Student: The target is a putative integral membrane protein from Actinokineospora, perhaps only one domain of it. Target sequence: MLALVLGGLPLTVLGADAARQPDNRAHVDRAETARAQARAVAIAEALFSYSSADLPAQRAEIADLITGDLVTQYTDLLDQAEKGVREQQVAFTSKVTHSGVRLLDPGKAEVLLFLTQSSTRPGEAPQSAGAQFVLTLVRGDSGWQQAKGSAIDLLGAR
The binder is a minibinder of 92 residues. Starting sequence: SILALLIIFLQPHLAALAELDDDYKGDEDSAKKLADKEADYAGDFFDIDVDVDYIEKEDGYYKFEFEFDFKGEDQTIYIYVNEDNGKVIARS

Predicted structure:
């Protein structure tokens, strides 16, 4: 049986505003959309994949992946969870199964992400669950491939 | 937000605990046992003290409130236990 986390959340794909210079801008906008989407996927999979052996490496990656208030929030989470991760020997592996760009502005993107997380602990069967959220990206100086996550919000958050 | 991150980190464990409980009867007392197990897990994992209160039955779920201090700020997460199968989800 499929284990679904029902957030009541449809996939939403935002259209680009390509009407003003359609052929040239539509080609550029599709490429920029794809870059933002791929970057969001990479960030999400990195943020939610780690193990006790990899915590120092995970902390070193933070500045490359995220910015703004999300840095503090994610760092506080890791600080608080470090003992549990090490004592339980838990490992998390995450994969994005679906994604779509909801908003693409010149410096900001919002990307919907459906992520499957797997966890393993010694002596226990692997378990998995889904998460659905929006990652807000801030464009880097050199493009969307250098973008950083600035916020994470659950879909259907109350 | 920090609540979003906490919920994303907890979801794999919530699914695992629900599937391991063969004692689930679909009533409020059985749902409370599952909610208490999730609070114990979160408390152990994040080294926090989680208070659990039952709120109501909503749309086929038993709704619980988790209250705890995280890095000096009071936080509230809602935990839903499915009446039919005991699967547990967390929401803000």
Structures and binding changes alike are computed here, never measured at the bench. The first round makes two substitutions, Ile8Thr on the binder's first helix and Phe45Tyr on its second. Would this variant hurt the binder's grip on the target?

Tutor: Yes, it is predicted to weaken binding by a wide margin. In the starting design, Ile8 sits against the target's Phe48, Ala131, Phe133 and Leu154, while Phe45 rests on Ala81, Gly84, Val85, Val90 and Phe92. With both substitutions the model finds no arrangement it trusts, so the new contacts can't be read. A likely reason is that each change brings a polar hydroxyl into greasy surroundings, but the pair can't be separated. The starting design remains the best design so far.

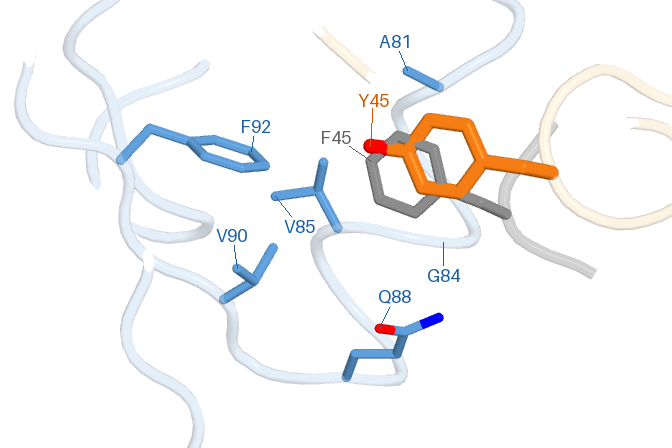
Close-up of Phe45Tyr, with the old side chain in gray, the new one in orange and target residues in blue, among them Ala81, Val85, Val90 and Phe92. The close-ups each come from a single predicted structure, whose polar contacts are dashed; only those that persist from model to model count as bonds in the text.

Student: Next, a single substitution on the first helix. Is this binder improved by Leu6Lys?

Tutor: It appears not; predicted binding worsens, plainly though not drastically. Leu6 packs against Leu77, on a target helix. Lys6 gets no dependable placement. Presumably a charged side chain is a poor partner for that leucine. Since nothing else changed, the predicted loss belongs to this substitution, and it is not kept.

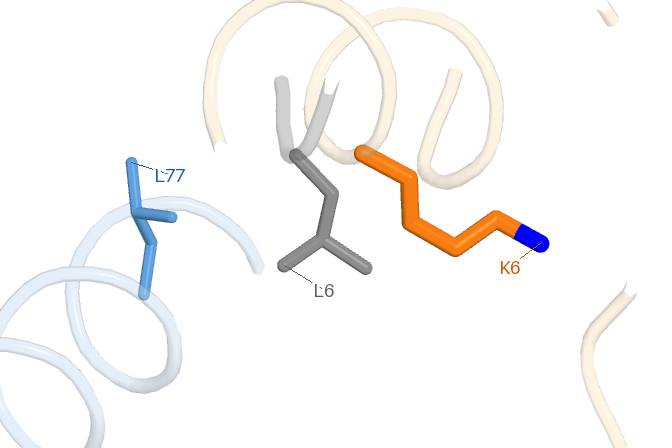
Close-up of Leu6Lys beside the target's Leu77.

Student: Now three together: Ile8Val, Phe45Glu, and Glu58Asp on the first strand. What consequence do they have for the binding of the binder to the target?

Tutor: Binding becomes much weaker, according to the prediction. Ile8 and Phe45 start from the greasy contacts already described, and Glu58 forms a salt bridge with the target's Arg158. No trustworthy pose comes back for the variant. Valine stays greasy and aspartate keeps its charge, so the harshest chemical change is Phe45Glu, a negative charge facing a mostly hydrophobic patch. That makes it the leading suspect, not a proven culprit. The starting design still stands.

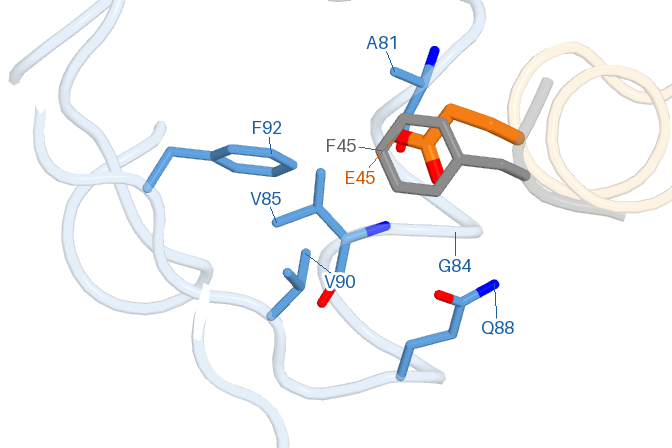
Close-up of Phe45Glu, the variant laid onto the earlier design's pose, with the target's Ala81, Val85, Gln88, Val90 and Phe92.

Student: Back to the first helix, near its middle. Would the His13Phe variant hurt the binder's grip on the target?

Tutor: No, predicted binding should hold steady. His13 only grazes Arg121, in a target loop. Phe13 lies against both Arg121 and the target's Phe92, so it touches more, yet no predicted gain follows. The contacts don't explain why. The substitution is not carried forward.

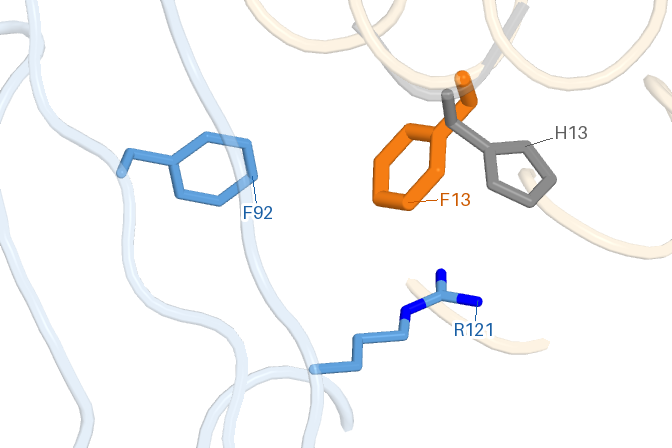
Close-up of His13Phe with the target's Phe92 and Arg121.

Student: The next round combines Ile8His and Pro12Ser on the first helix with Ser92Tyr at the very end of the chain. Is this binder improved by them?

Tutor: It appears not; predicted binding falls sharply. Ile8 has its greasy pocket, Pro12 packs on the target's Phe92 and Gln117, and Ser92 has no lasting contact. The variant's pose is too uncertain to interpret. Both helix changes swap a nonpolar side chain for a polar one, which plausibly suits this surface badly, but the three effects can't be told apart. The best design so far is unchanged.

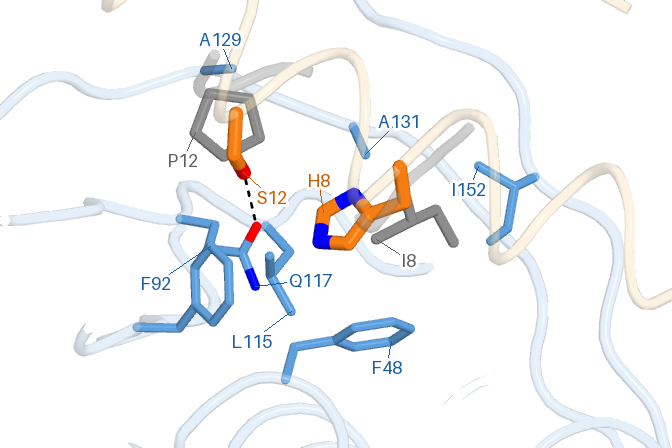
Close-up of Ile8His and Pro12Ser with target residues including Phe48, Phe92, Gln117 and Ala131.

Student: Three more at once: Ala16Arg and Leu20Gln on the first helix, Tyr41Glu on the second. What consequence do they have for the binding of the binder to the target?

Tutor: Binding becomes stronger in the prediction, and all three are carried forward. Ala16 merely touches the target's Gln127. Arg16 keeps that contact, reaches Arg121 and forms a salt bridge with Glu124, though it also sits near Arg121's like charge. Tyr41 gives up a hydrogen bond and packing with Arg121, and Glu41 finds no steady partner. Position 20 has none before or after. The new salt bridge is a reasonable explanation, but no variant isolates it.

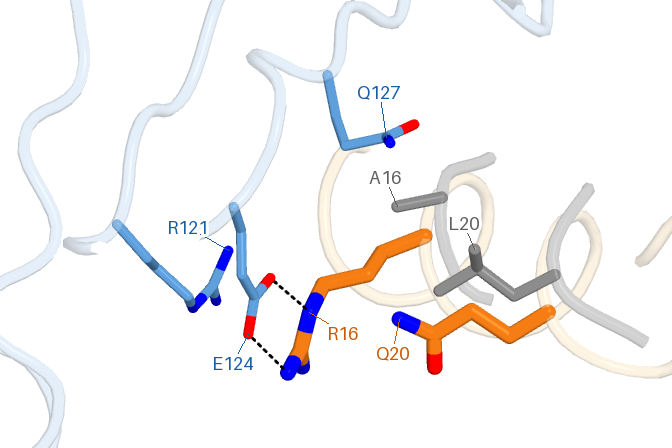
Close-up of Ala16Arg and Leu20Gln with the target's Arg121, Glu124 and Gln127.

Student: Building on that design, the next round puts two acids on the first helix, Leu5Glu and Phe9Glu. Would this variant hurt the binder's grip on the target?

Tutor: Yes, it is expected to weaken binding greatly. Leu5 nestles against the target's Phe48, Leu70, Gln73 and Tyr74, and Phe9 against Phe48, Tyr50, Tyr74 and Leu77. With two glutamates there, the model can't place the binder convincingly. Two negative charges in a largely greasy, aromatic area probably go unrewarded, but how the loss divides between them is unknown. Neither is kept.

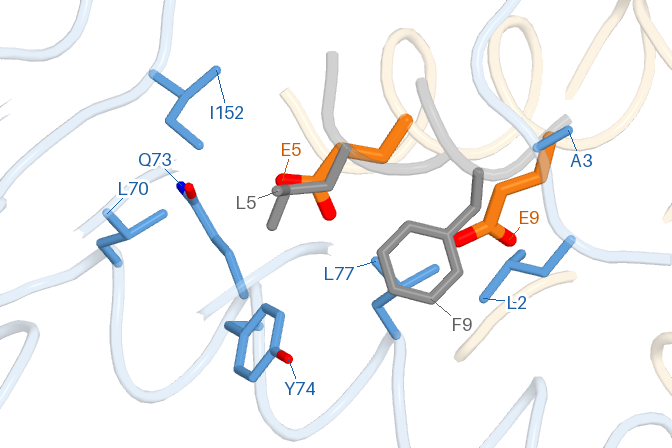
Close-up of Leu5Glu and Phe9Glu with target residues including Leu70, Gln73, Tyr74 and Leu77.

Student: Now Ser1Gly in the opening loop, Leu6Lys again, and Lys71Val in a later loop. Is this binder improved by the three?

Tutor: It appears not; binding is predicted to be far worse. Gly1 keeps Ser1's backbone-to-backbone hydrogen bond with the target's Ile152 and adds a backbone one to Asp153. Lys6 still touches Leu77. Val71 stays against Asp76 and Gln80 and gains Leu77, but loses Lys71's salt bridge with Asp79. Nearby, Leu5 lets go of Leu70, and Phe9 of Phe48 and Tyr74. Leu6Lys was unfavorable alone, and the missing salt bridge may add to the loss, but the shares are unknown. The set is dropped.

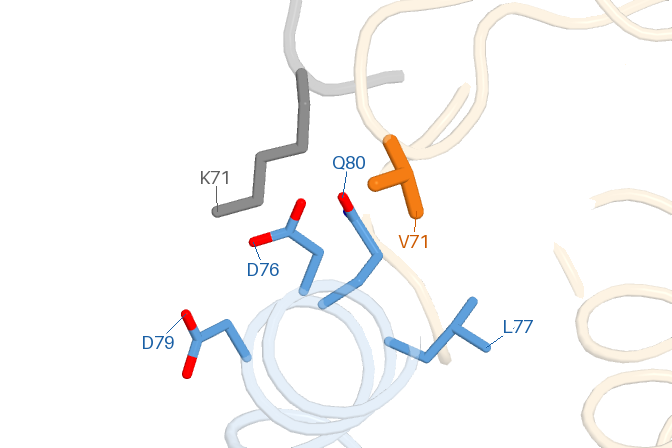
Close-up of Lys71Val with the target's Asp76, Leu77, Asp79 and Gln80.

Student: One substitution on the binder's last strand comes next. What consequence does Ile89Lys have for the binding of the binder to the target?

Tutor: None to speak of; predicted binding is about the same. Ile89 has no steady target contact. Lys89 ends up near the target's Arg158, which carries the same charge. Any repulsion is presumably too small to matter in the prediction. Ile89 stays.

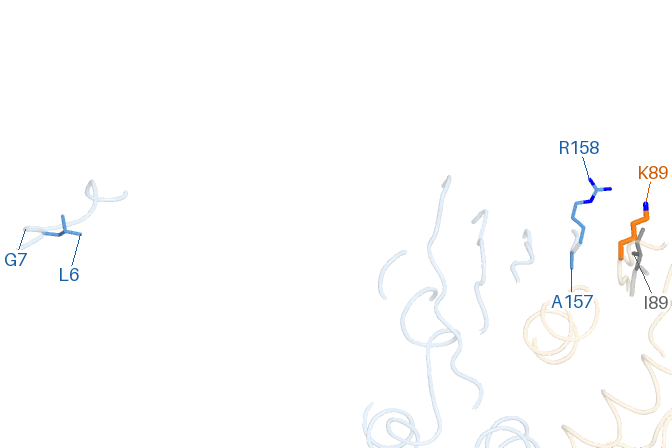
Close-up of Ile89Lys with target residues including Ala157 and Arg158.

Student: Position 9 returns, with a neutral polar side chain this time. Would the Phe9Gln variant hurt the binder's grip on the target?

Tutor: No, it is predicted to improve it, and the substitution is carried forward. Phe9 packs on the target's Phe48, Tyr50, Tyr74 and Leu77. Gln9 gives up most of that, keeping Leu77 and adding Phe92, but it hydrogen-bonds to Tyr50 and Gln117. Those polar partners likely suit an amide better than a plain ring. Elsewhere, Ser1's backbone gains a hydrogen bond to Gln73 and Lys71 a salt bridge with Asp76, while Leu6 loses Leu77.

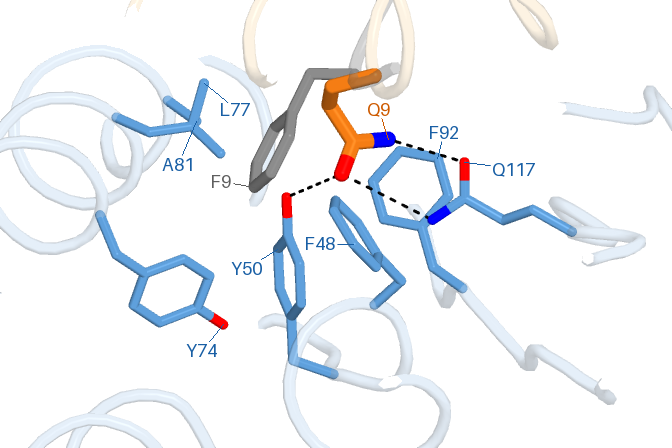
Close-up of Phe9Gln with target residues including Phe48, Tyr50, Leu77, Phe92 and Gln117.

Student: From that design, the next round pairs Ile2Tyr at the start of the first helix with Ile48Leu in a loop. Is this binder improved by the pair?

Tutor: It appears so; predicted binding gets better, and both are carried forward. Ile2 rests on the target's Gln73, whereas Tyr2 packs on Asp76 and Leu77. Position 48 only brushes Gln80 either way. Gln20 now hydrogen-bonds to Glu124 and Phe45 reaches Gln88, while Pro12 loses Phe92, Phe46 its packing on Gln80, and Lys71 its contact with Asp76. The larger aromatic side chain at position 2 is the likelier source of the gain, though the pair was never split.

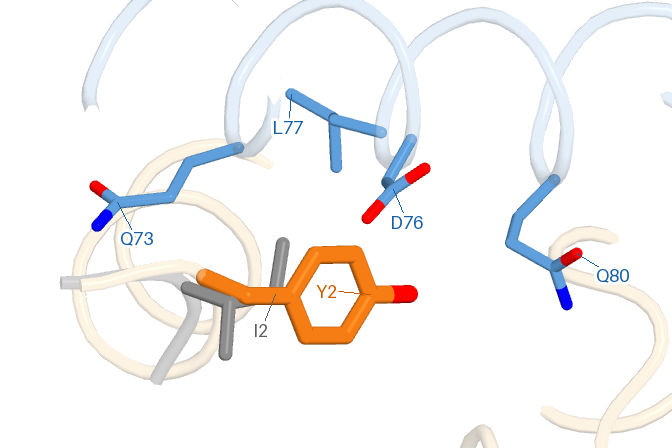
Close-up of Ile2Tyr with the target's Gln73, Asp76, Leu77 and Gln80.

Student: Three changes near the start of the chain follow: Ser1Asp, Tyr2Ser, and Gln9Phe, which restores the original residue. What consequence do they have for the binding of the binder to the target?

Tutor: Binding becomes far weaker in the prediction. Asp1 only skims Gln73 and Ile152, losing both of Ser1's backbone hydrogen bonds. Ser2 barely meets Gln73, where Tyr2 had packed on Asp76 and Leu77. Phe9 recovers its greasy contacts, including Phe48 and Tyr74, but forfeits Gln9's hydrogen bonds to Tyr50 and Gln117. Less contact at positions 1 and 2 probably contributes, but the blame can't be divided. All three are discarded.

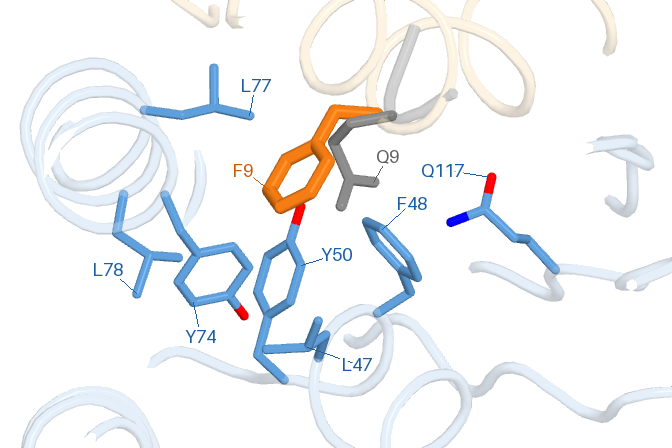
Close-up of Gln9Phe with target residues including Phe48, Tyr50, Tyr74, Leu77 and Gln117.

Student: Further along the first helix, would the Glu19Ala variant hurt the binder's grip on the target?

Tutor: No, predicted binding should stay about level. Glu19 hydrogen-bonds to the target's Gln127, and Ala19 can only brush against it. That one polar contact seems to be worth little in the prediction. Glu19 is retained.

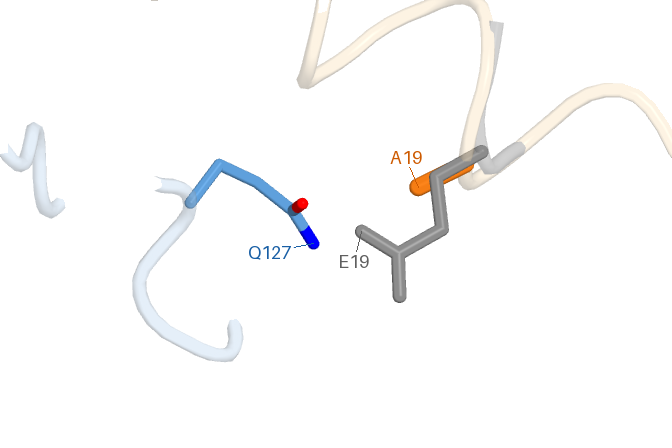
Close-up of Glu19Ala with the target's Gln127.

Student: Another glutamate, this one on the second helix. Is this binder improved by Glu38Ala?

Tutor: It appears not; predicted binding hardly changes. Neither side chain has a steady target contact. Elsewhere, Pro12 regains Phe92 while the hydrogen bonds from Glu19 to Gln127 and from Gln20 to Glu124 disappear. The contacts don't show why these shifts leave the prediction level. The best design so far keeps Glu38.

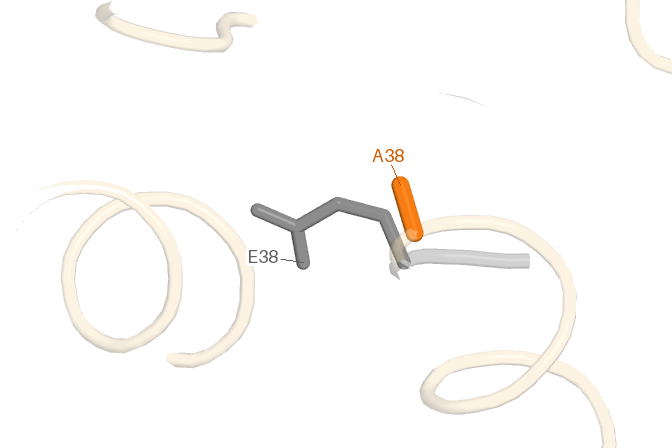
Close-up of Glu38Ala, with no target residue close enough to be drawn.

Student: Now Phe45Arg on the second helix together with Arg91Leu on the last strand. What consequence do they have for the binding of the binder to the target?

Tutor: Binding becomes much weaker, by the model's estimate. Phe45 packs on the target's Ala81, Gly84, Val85, Gln88 and Val90, while Arg91 has no steady contact. The variant yields no pose worth reading. A positive charge in place of a greasy ring is the probable problem, and Arg91's lack of contacts points the same way, but position 91 wasn't tested alone. Both are rejected.

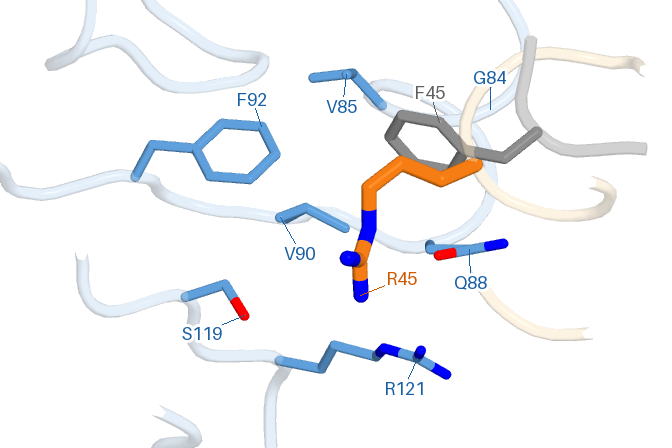
Close-up of Phe45Arg with target residues including Val85, Gln88, Val90 and Phe92.

Student: One loop residue next: would the Asp21Asn variant hurt the binder's grip on the target?

Tutor: No, binding is predicted to hold steady. Neither Asp21 nor Asn21 makes a lasting target contact, so removing the charge presumably has little to act on. The substitution is not adopted.

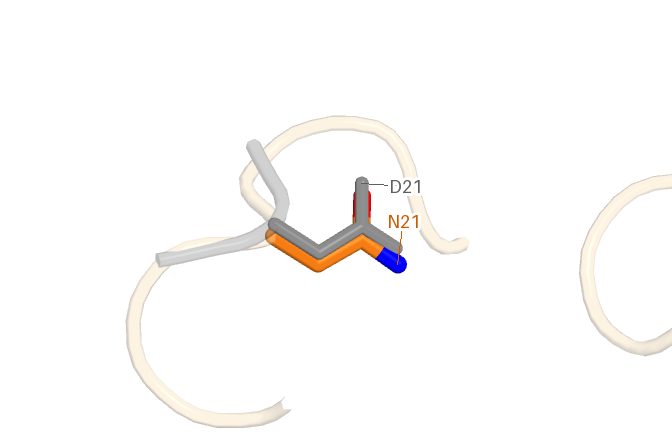
Close-up of Asp21Asn, with no target residue close enough to be drawn.

Student: Which design comes out best overall?

Tutor: The one from the Ile2Tyr and Ile48Leu round. It also carries Phe9Gln, Ala16Arg, Leu20Gln and Tyr41Glu, and it is predicted to bind far better than the start. Final sequence: SYLALLIIQLQPHLARLAEQDDDYKGDEDSAKKLADKEADEAGDFFDLDVDVDYIEKEDGYYKFEFEFDFKGEDQTIYIYVNEDNGKVIARS

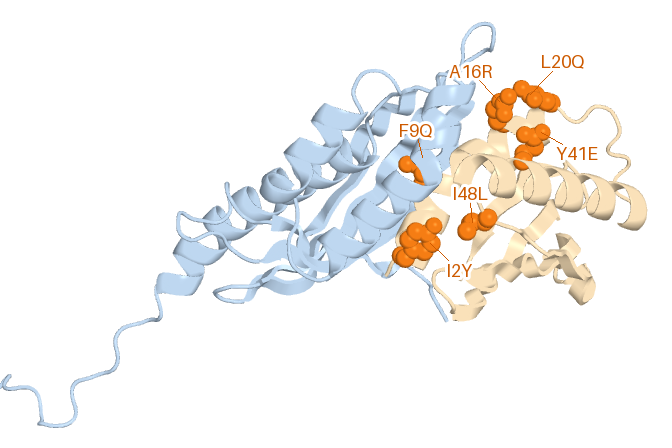
The whole final complex, target in pale blue and binder in pale orange, with the side chains that differ from the start as orange spheres.

Student: So what does this target want from a binder?

Tutor: The predictions favor a greasy face on the first helix, joined by Phe45 from the second. Position 8 does best as isoleucine, beside Phe48, Ala131, Phe133 and Leu154; threonine, valine and histidine all came with large predicted losses, though always alongside other changes. Phe45 tells a similar story: tyrosine, glutamate and arginine each appeared in a variant that fared far worse. Leu6 should stay greasy, since lysine was unfavorable even alone. Leu5 probably should too, though its glutamate was only tried together with Phe9Glu.

Polar groups pay where the target offers polar partners. Position 9 favors glutamine, near Tyr50 and Gln117, over phenylalanine. Arginine at position 16 can pair with Glu124, and lysine at 71 with Asp76, but neither was tested alone. Tyrosine at position 2 looks useful against Asp76 and Leu77, with the same caution.

What to avoid, above all, is charge against the greasy patches. Positions 13, 19, 21, 38 and 89 tolerated the single changes tried, so they look like poor places to seek large gains, at least with those side chains.